Designing a minibinder against Cu-Zn superoxide dismutase

The target is Cu-Zn superoxide dismutase: MVRDRLRVMEQKINTITGTATFTEKNGKVTFVAKIAGLQPGIHAIHIHEKSDCSASDGSSAGGHWNPTFKKHGKWGIEEHHKGDIGNFTADEKGNGTITLTTDEWSIGGEDATKDILGKGLIVHQGADDFVSQPAGNAGARVACSAIIK

The starting binder is: RVRERVFDDARANERARLRLLERFARVGDTLYLGFNFFDDEDDSRTFTQVDPRTGDLYILRLRR

Modelled complex:
């Protein structure tokens, strides 16, 4: 209890800021996120099922976006959620970047198992362990973004 | 450039957030996401959005 409060209250932390983009071209979607103000270390980032960031702990976004009903896993293996992006590292200054290009997503379109619109992007305090079900044991949600046009 | 506004009225904060999304969420084939960040220390919320044309960072804070 005390250690958790000390981590949160040690100092007036820098405002977490960031950009994330999705660009669709030639049947692929490229995702780029650049985030500042994070605690240094490894952070998980996932797509969750709802574009609802109204809850103050990110819970309104729901669980992982998993329209194909697979187990949580590492991106690129057979068993992974459509939203199982993975981990990125925030450097000593709190800056982190992650890029992913895939044909598993679309922006709109007829295939609901690919369509990222209406989903939520969540950054976690901790790392995805790539094995724990259902979410890789990544810890608290520290940022939420609605994927809307 | 950083453009920051601080609100004590949640409805005004939400209207400002929606206006930024309307202005900057899509350019061409690219979606530009704004972010909501959670801060328990002073019971506040922060929303950030980049203007993709200028690189300006908009920051909206709701404080109680």
């Amino acid at each position: 209890m005390v250690r958790d409060r000390l981590r949160v209250m040690e100092q007036k932390i820098n405002t977490i800021t960031g950009t994330a983009t999705f660009t669709e071209k030639n049947g692929k979607v490229t995702f780029v996120a650049k985030i500042a103000g994070l605690q240094p270390g490894i952070h998980a980032i996932h797509i969750h099922e709802k574009s609802d960031c109204s809850a103050s702990d990110g819970s309104s976004a729901g669980g992982h976006w998993n329209p194909t009903f697979k187990k949580h896993g590492k991106w690129g293996i057979e068993e992974h959620h459509k939203g199982d992006i993975g981990n990125f590292t925030a450097d000593e200054k709190g800056n982190g970047t992650i890029t992913l290009t895939t044909d598993e997503w679309s922006i709109g379109g007829e295939d609901a198992t690919k369509d990222i619109l209406g989903k939520g992007l969540i950054v976690h305090q901790g790392a995805d362990d790539f094995v724990s079900q259902p979410a890789g044991n990544a810890g608290a949600r520290v940022a939420c973004s609605a994927i809307i046009k | 450039r950083v453009r920051e506004r601080v609100f004590d009225d949640a409805r005004a904060n939400e209207r400002a957030r929606l206006r930024l999304l309307e202005r900057f969420a899509r350019v061409g084939d690219t979606l530009y996401l704004g972010f909501n960040f959670f801060d328990d220390e002073d019971d506040s919320r922060t929303f950030t959005q980049v203007d993709p044309r200028t690189g300006d960072l908009y920051i909206l804070r709701l404080r109680r």

All structures and binding outcomes here are computed predictions, not measurements.

The first variant swaps R to Q at binder position 45, where arginine hydrogen-bonds to the backbone of target S54 and rests against S56. The predicted outcome for engagement of the target is essentially no change, so the starting design remains the parent, the best so far. Glutamine keeps the hydrogen bond and loses the S56 contact, suggesting that arginine's length and charge add little here.

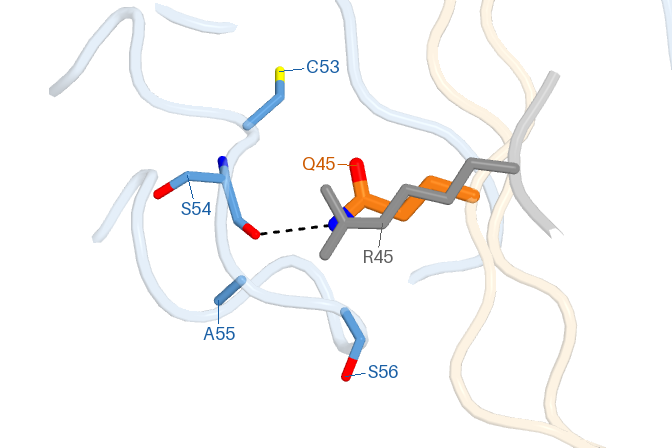
R to Q at position 45 near target C53 to S56, with the old side chain gray, the new one orange and target residues blue. Only one of the repeated predictions is pictured each time, with dashes for its possible hydrogen bonds; the text goes by what most predictions agree on, which may be fewer bonds.

Next come D to Q at position 29, L to I at 33 and F to H at 38. Binder D29 pairs backbones with target E24, while L33 pairs with target A20 and nestles against F22, L121, S145 and I147. Binder F38 covers target S56 to G58 and V142 to C144. The prediction is that these swaps weaken binding. No reliable complex emerges. Reshaping one hydrophobic contact and making another more polar could both cost packing.

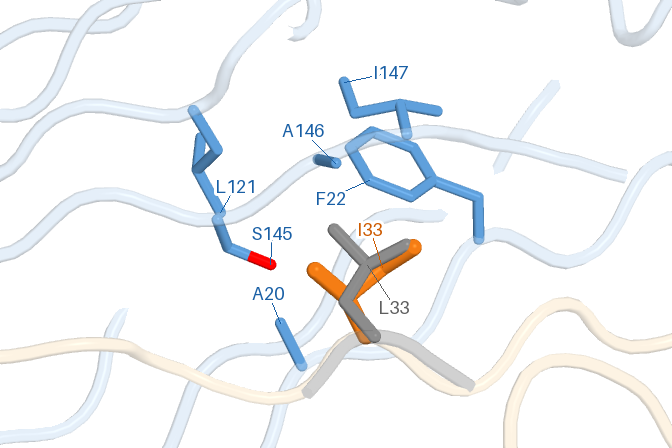
L to I at position 33, with target A20, F22, L121 and I147.

Another variant pairs R to E at position 26 with T to L at 48. The arginine sits near a like charge, target K149, and the threonine lies against target T17. With these swaps, the complex is expected to be far less stable, and its geometry is uncertain. Removing a repulsion ought to help, so perhaps leucine fits poorly or the arginine supports the binder's fold.

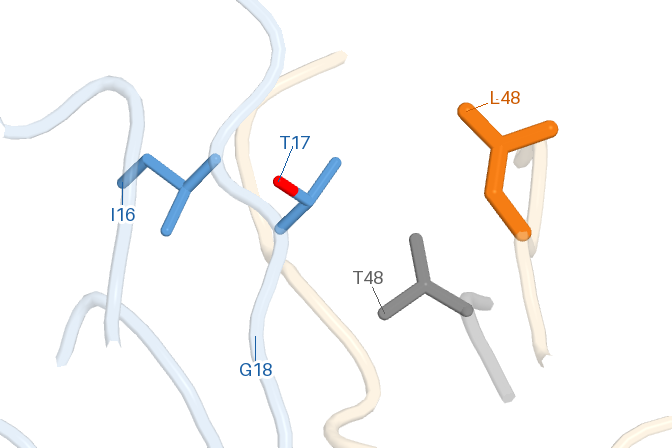
T to L at position 48, with target I16, T17 and G18.

Now take L to Y at position 33 and F to V at 38, the residues facing target F22 and V142 respectively. The modelled outcome is a large loss of engagement, with no dependable placement of the binder. Tyrosine may crowd the first site while valine underfills the second.

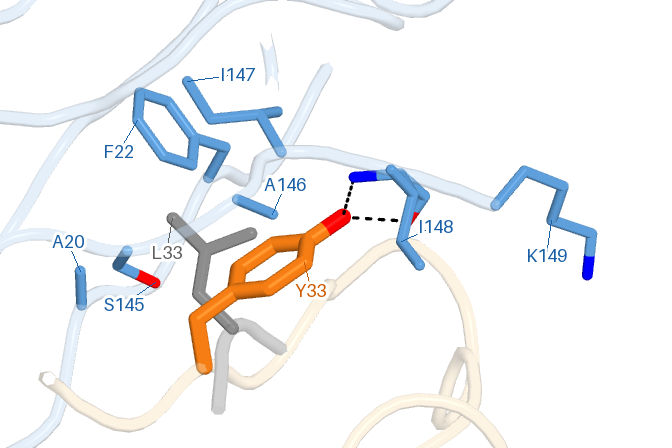
L to Y at position 33, with target A20, F22 and S145 to K149.

The next swaps are L to R at position 21, a helix residue grazing target I148, and F to R at 35, a strand residue lying across target G18 to A20, L121, A143 and S145. Together they are predicted to weaken binding greatly. The bound arrangement is unresolved, but burying a charge in the ring's largely nonpolar site would probably be costly.

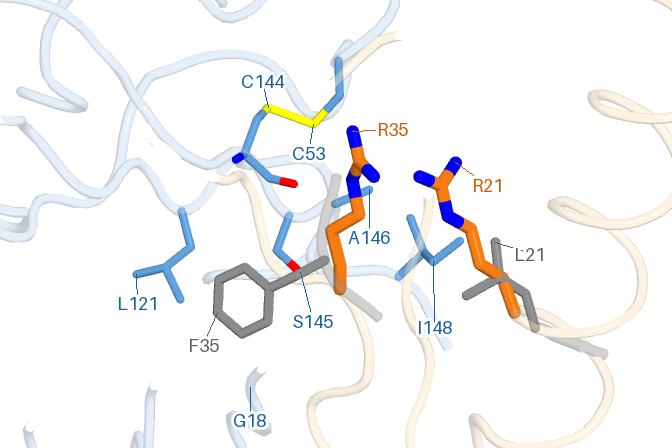
F to R at position 35 and L to R at 21, overlaid on the parent's pose near target G18, L121, S145 and I148.

L to S at position 31 comes with F to D at 37. The leucine pairs backbones with target F22 and touches I107 and K149, while the phenylalanine meets target I16, T17 and A143. Assuming the binder acquires both, the computed complex is far less stable and has no trustworthy structure. Small polar side chains likely leave these patches poorly covered.

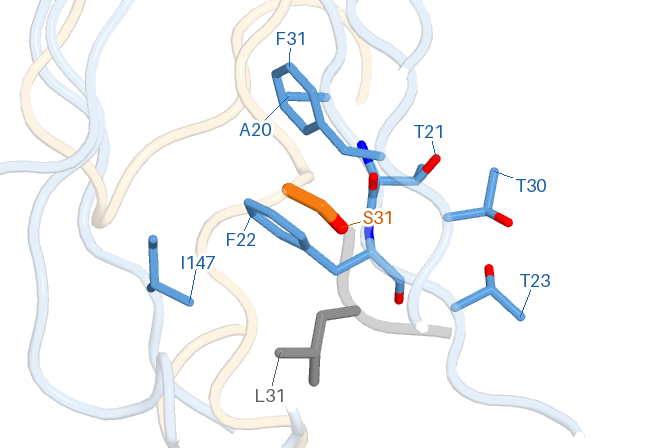
L to S at position 31, overlaid on the parent's pose near target A20 to T23 and I147.

L to R at position 21 is then tested alone, at its light contact with target I148. The predicted effect on engagement is negligible. Arginine leans against I148, presumably through its hydrocarbon stem. This points to the swap at binder F35 as the main problem in the earlier pair.

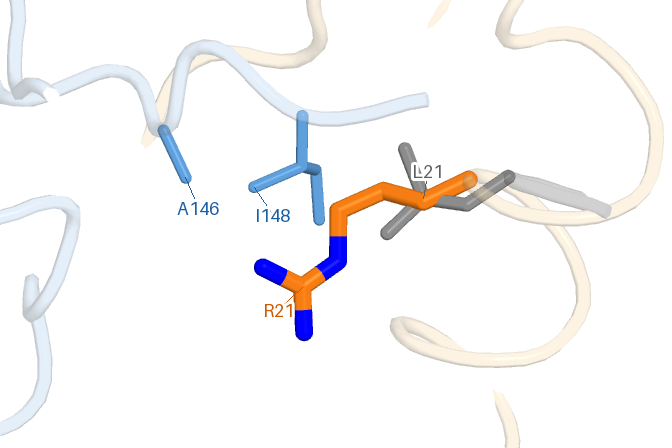
L to R at position 21, with target A146 and I148.

Another single swap, L to F at position 33, changes the side chain lodged among target A20, F22, L121 and I147. It is expected to weaken binding, and the binder cannot be placed with confidence. Both residues are hydrophobic, so the site appears to be selective about size and shape.

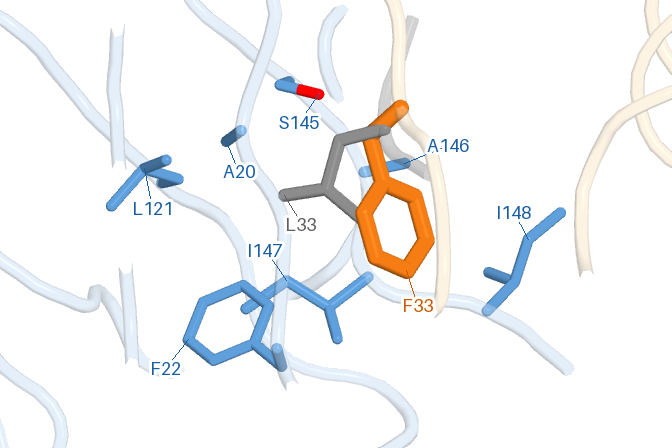
L to F at position 33, with target A20, F22, L121 and I147.

T to I at position 48 alters a contact with target T17. With this swap, the modelled complex is about as stable as before. Isoleucine still touches T17, perhaps because it branches close to the backbone just as threonine does.

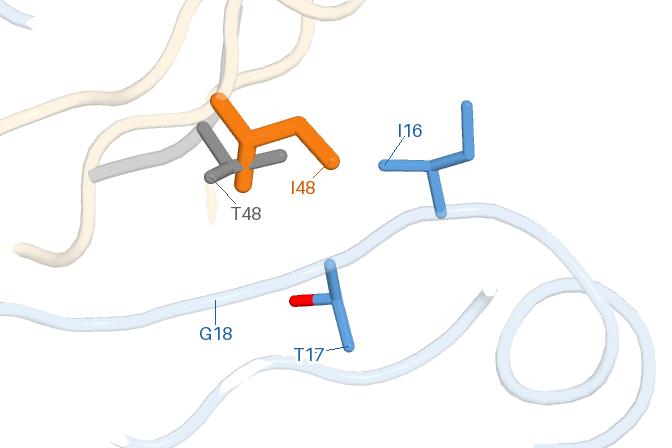
T to I at position 48, with target I16, T17 and G18.

The following variant combines L to T at position 31, F to Y at 37 and T to Y at 48, whose target neighbours include I107, I16 and T17 respectively. The computed outcome is a large loss, without a credible bound structure. A shorter side chain at 31 might lose packing and the tyrosines might crowd their sites, but the effects cannot be separated.

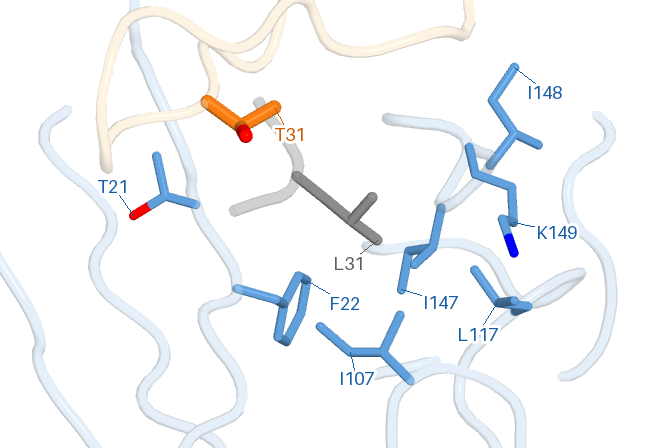
L to T at position 31, overlaid on the parent's pose near target F22, I107 and K149.

Next are E to T at position 14, N to V at 36 and I to R at 59. Binder E14 has no lasting target contact, N36 touches target C53 and hydrogen-bonds to C144, and binder I59 brushes target T17. The prediction is stronger binding, and this variant becomes the parent. Valine keeps the C53 contact and the backbone bond to C144, while giving up asparagine's side-chain bond. Its preference for strands may steady the pairing. Binder T14 makes no steady contact and R59 only skims target T15 and I16, though either could contribute.

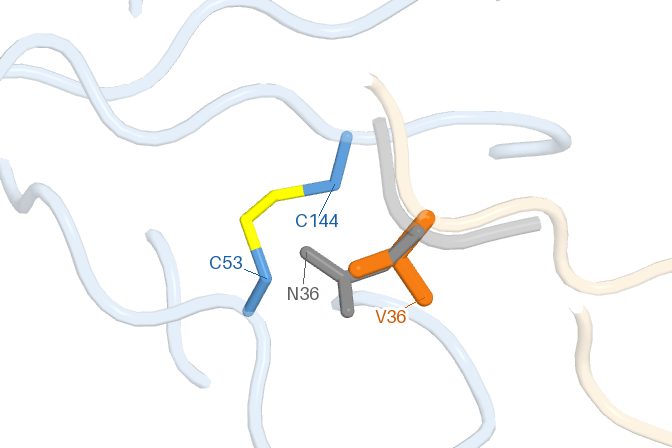
N to V at position 36, with target C53 and C144.

On this parent, D to G at position 43 changes a strand residue with no persistent target contact. With glycine, the complex is predicted to be more stable, and the swap is carried forward. Glycine makes no lasting contact either, so the interface does not explain the gain.

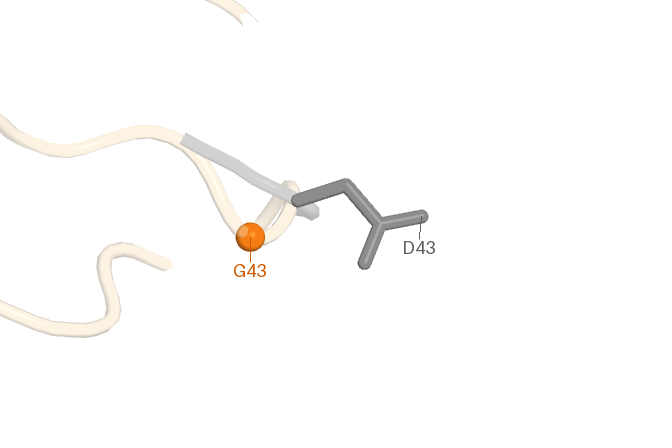
D to G at position 43, with no target residue close enough to show.

F to K at position 38 arrives with D to P at 40 and Q to T at 49. The ring spans target S56 to G58 and R141 to C144, the aspartate grazes target I16, and the glutamine has no steady partner. The predicted outcome is a large loss of engagement. Lysine only brushes target S56 and V142, the backbone bond to V142 disappears, and binder V36 loses target C53. Losing the ring is the likeliest cause, although proline could also distort the loop.

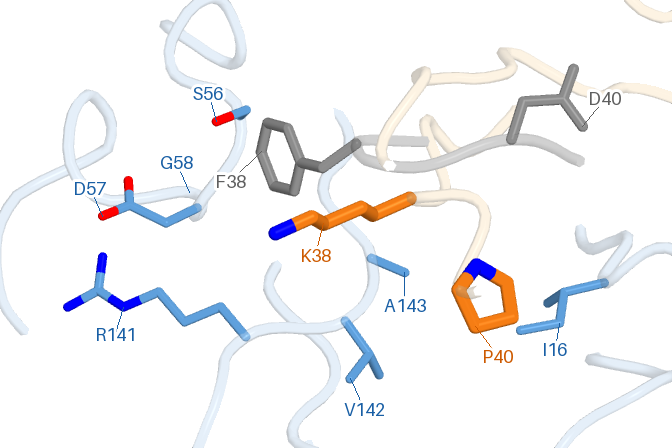
F to K at position 38 and D to P at 40, with target I16, S56 to G58 and R141 to A143.

Another variant has R to Y at position 3, which lacks a regular target contact, and D to R at 40, beside target I16. These swaps are computed to strengthen binding, and both enter the parent. Binder R40 hydrogen-bonds to the backbone of target D57 and lies against A140, while binder Y3 gains no steady contact. Arginine's reach plausibly helps, but neither swap is tested alone.

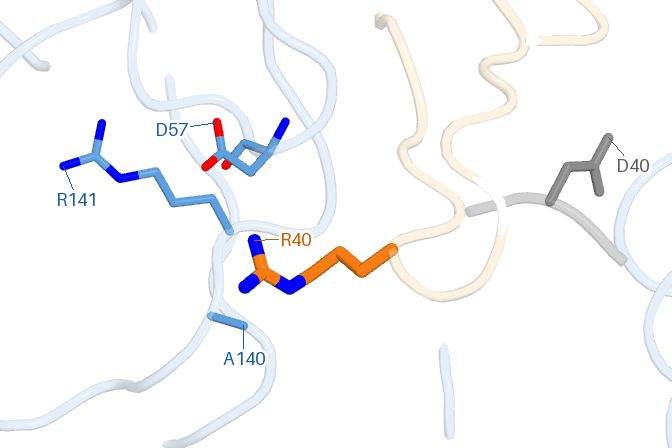
D to R at position 40 near target D57, A140 and R141, with the old binder overlaid on the new pose.

T to E at position 14 restores the starting residue where threonine now lightly touches target S54. With glutamate back, the complex is expected to be less stable, so threonine stays. The glutamate lies near target D52, suggesting charge repulsion. Its removal may therefore explain part of the earlier three-swap gain.

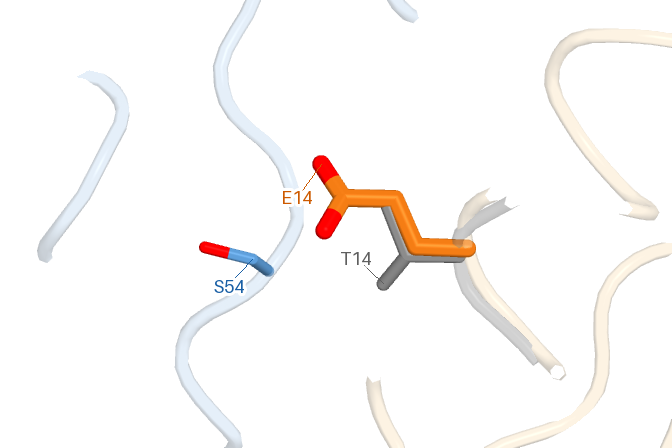
T to E at position 14, with target S54.

V to D at position 36 and F to Y at 38 change the residues that pair backbones with target C144 and V142. The modelled outcome is a loss of engagement. Both pairings survive and tyrosine adds a hydrogen bond to the backbone of target C53, but binder R40 loses its bond to target D57. That loss, or the cost of partly burying aspartate, may outweigh the new bond.

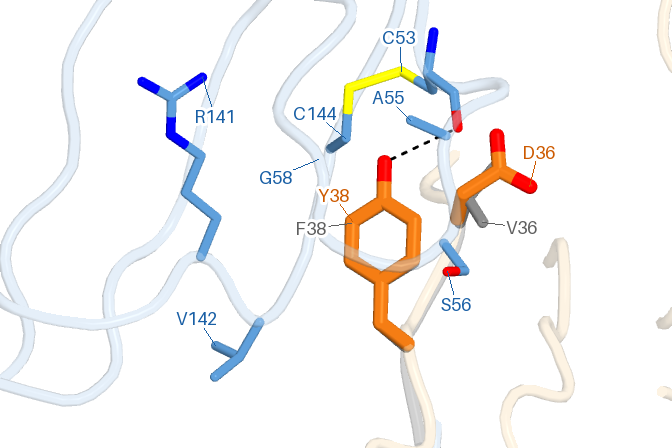
F to Y at position 38 and V to D at 36, with target C53, S56, V142 and C144.

L to W at position 33 is combined with F to L at 37. The leucine sits against target A20, F22 and I147, and the phenylalanine against target I16 to G18, I35 and A143. The prediction is much weaker binding, with no well-defined complex. Tryptophan is probably too bulky, in line with the other rings tried at 33, and leucine may leave a gap at 37.

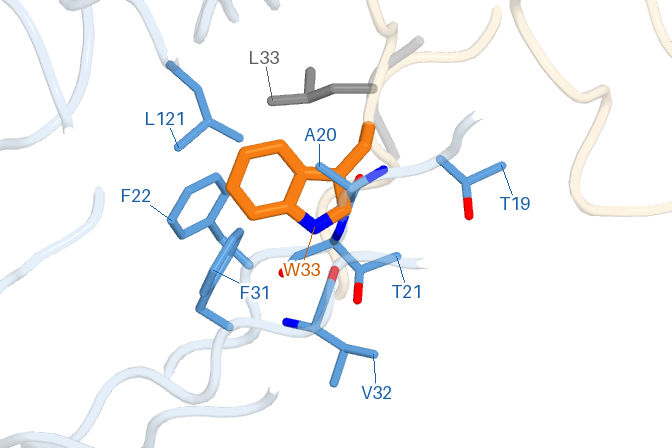
L to W at position 33, overlaid on the parent's pose near target A20, F22 and L121.

The best design overall carries Y3, T14, V36, R40, G43 and R59. It ranks far above the start in predicted binding, and its interface is modelled with confidence.

Its sequence is: RVYERVFDDARANTRARLRLLERFARVGDTLYLGFVFFDREDGSRTFTQVDPRTGDLYRLRLRR

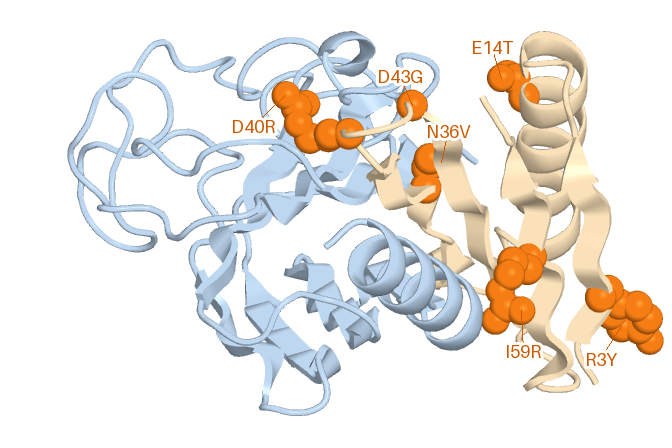
The final complex, with the target pale blue, the binder pale orange and side chains that differ from the start as orange spheres.

For this target, the predictions favor a binder that pairs backbones along two stretches: positions 29, 31 and 33 with target E24, F22 and A20, and positions 36 and 38 with target C144 and V142. Well-fitted hydrophobic side chains accompany that pairing, with leucine at 31 and 33, valine at 36, and phenylalanine at 35, 37 and 38. Around the edge, they favor a neutral residue such as threonine at 14, glycine at 43 and probably arginine at 40, while positions 21, 45 and 48 each tolerate at least one alternative.

The predictions argue against an aromatic ring at binder position 33 and an acidic residue near target D52. They also disfavor small polar residues at 31 and charges at 35 to 38, though that evidence comes from variants with several swaps at once.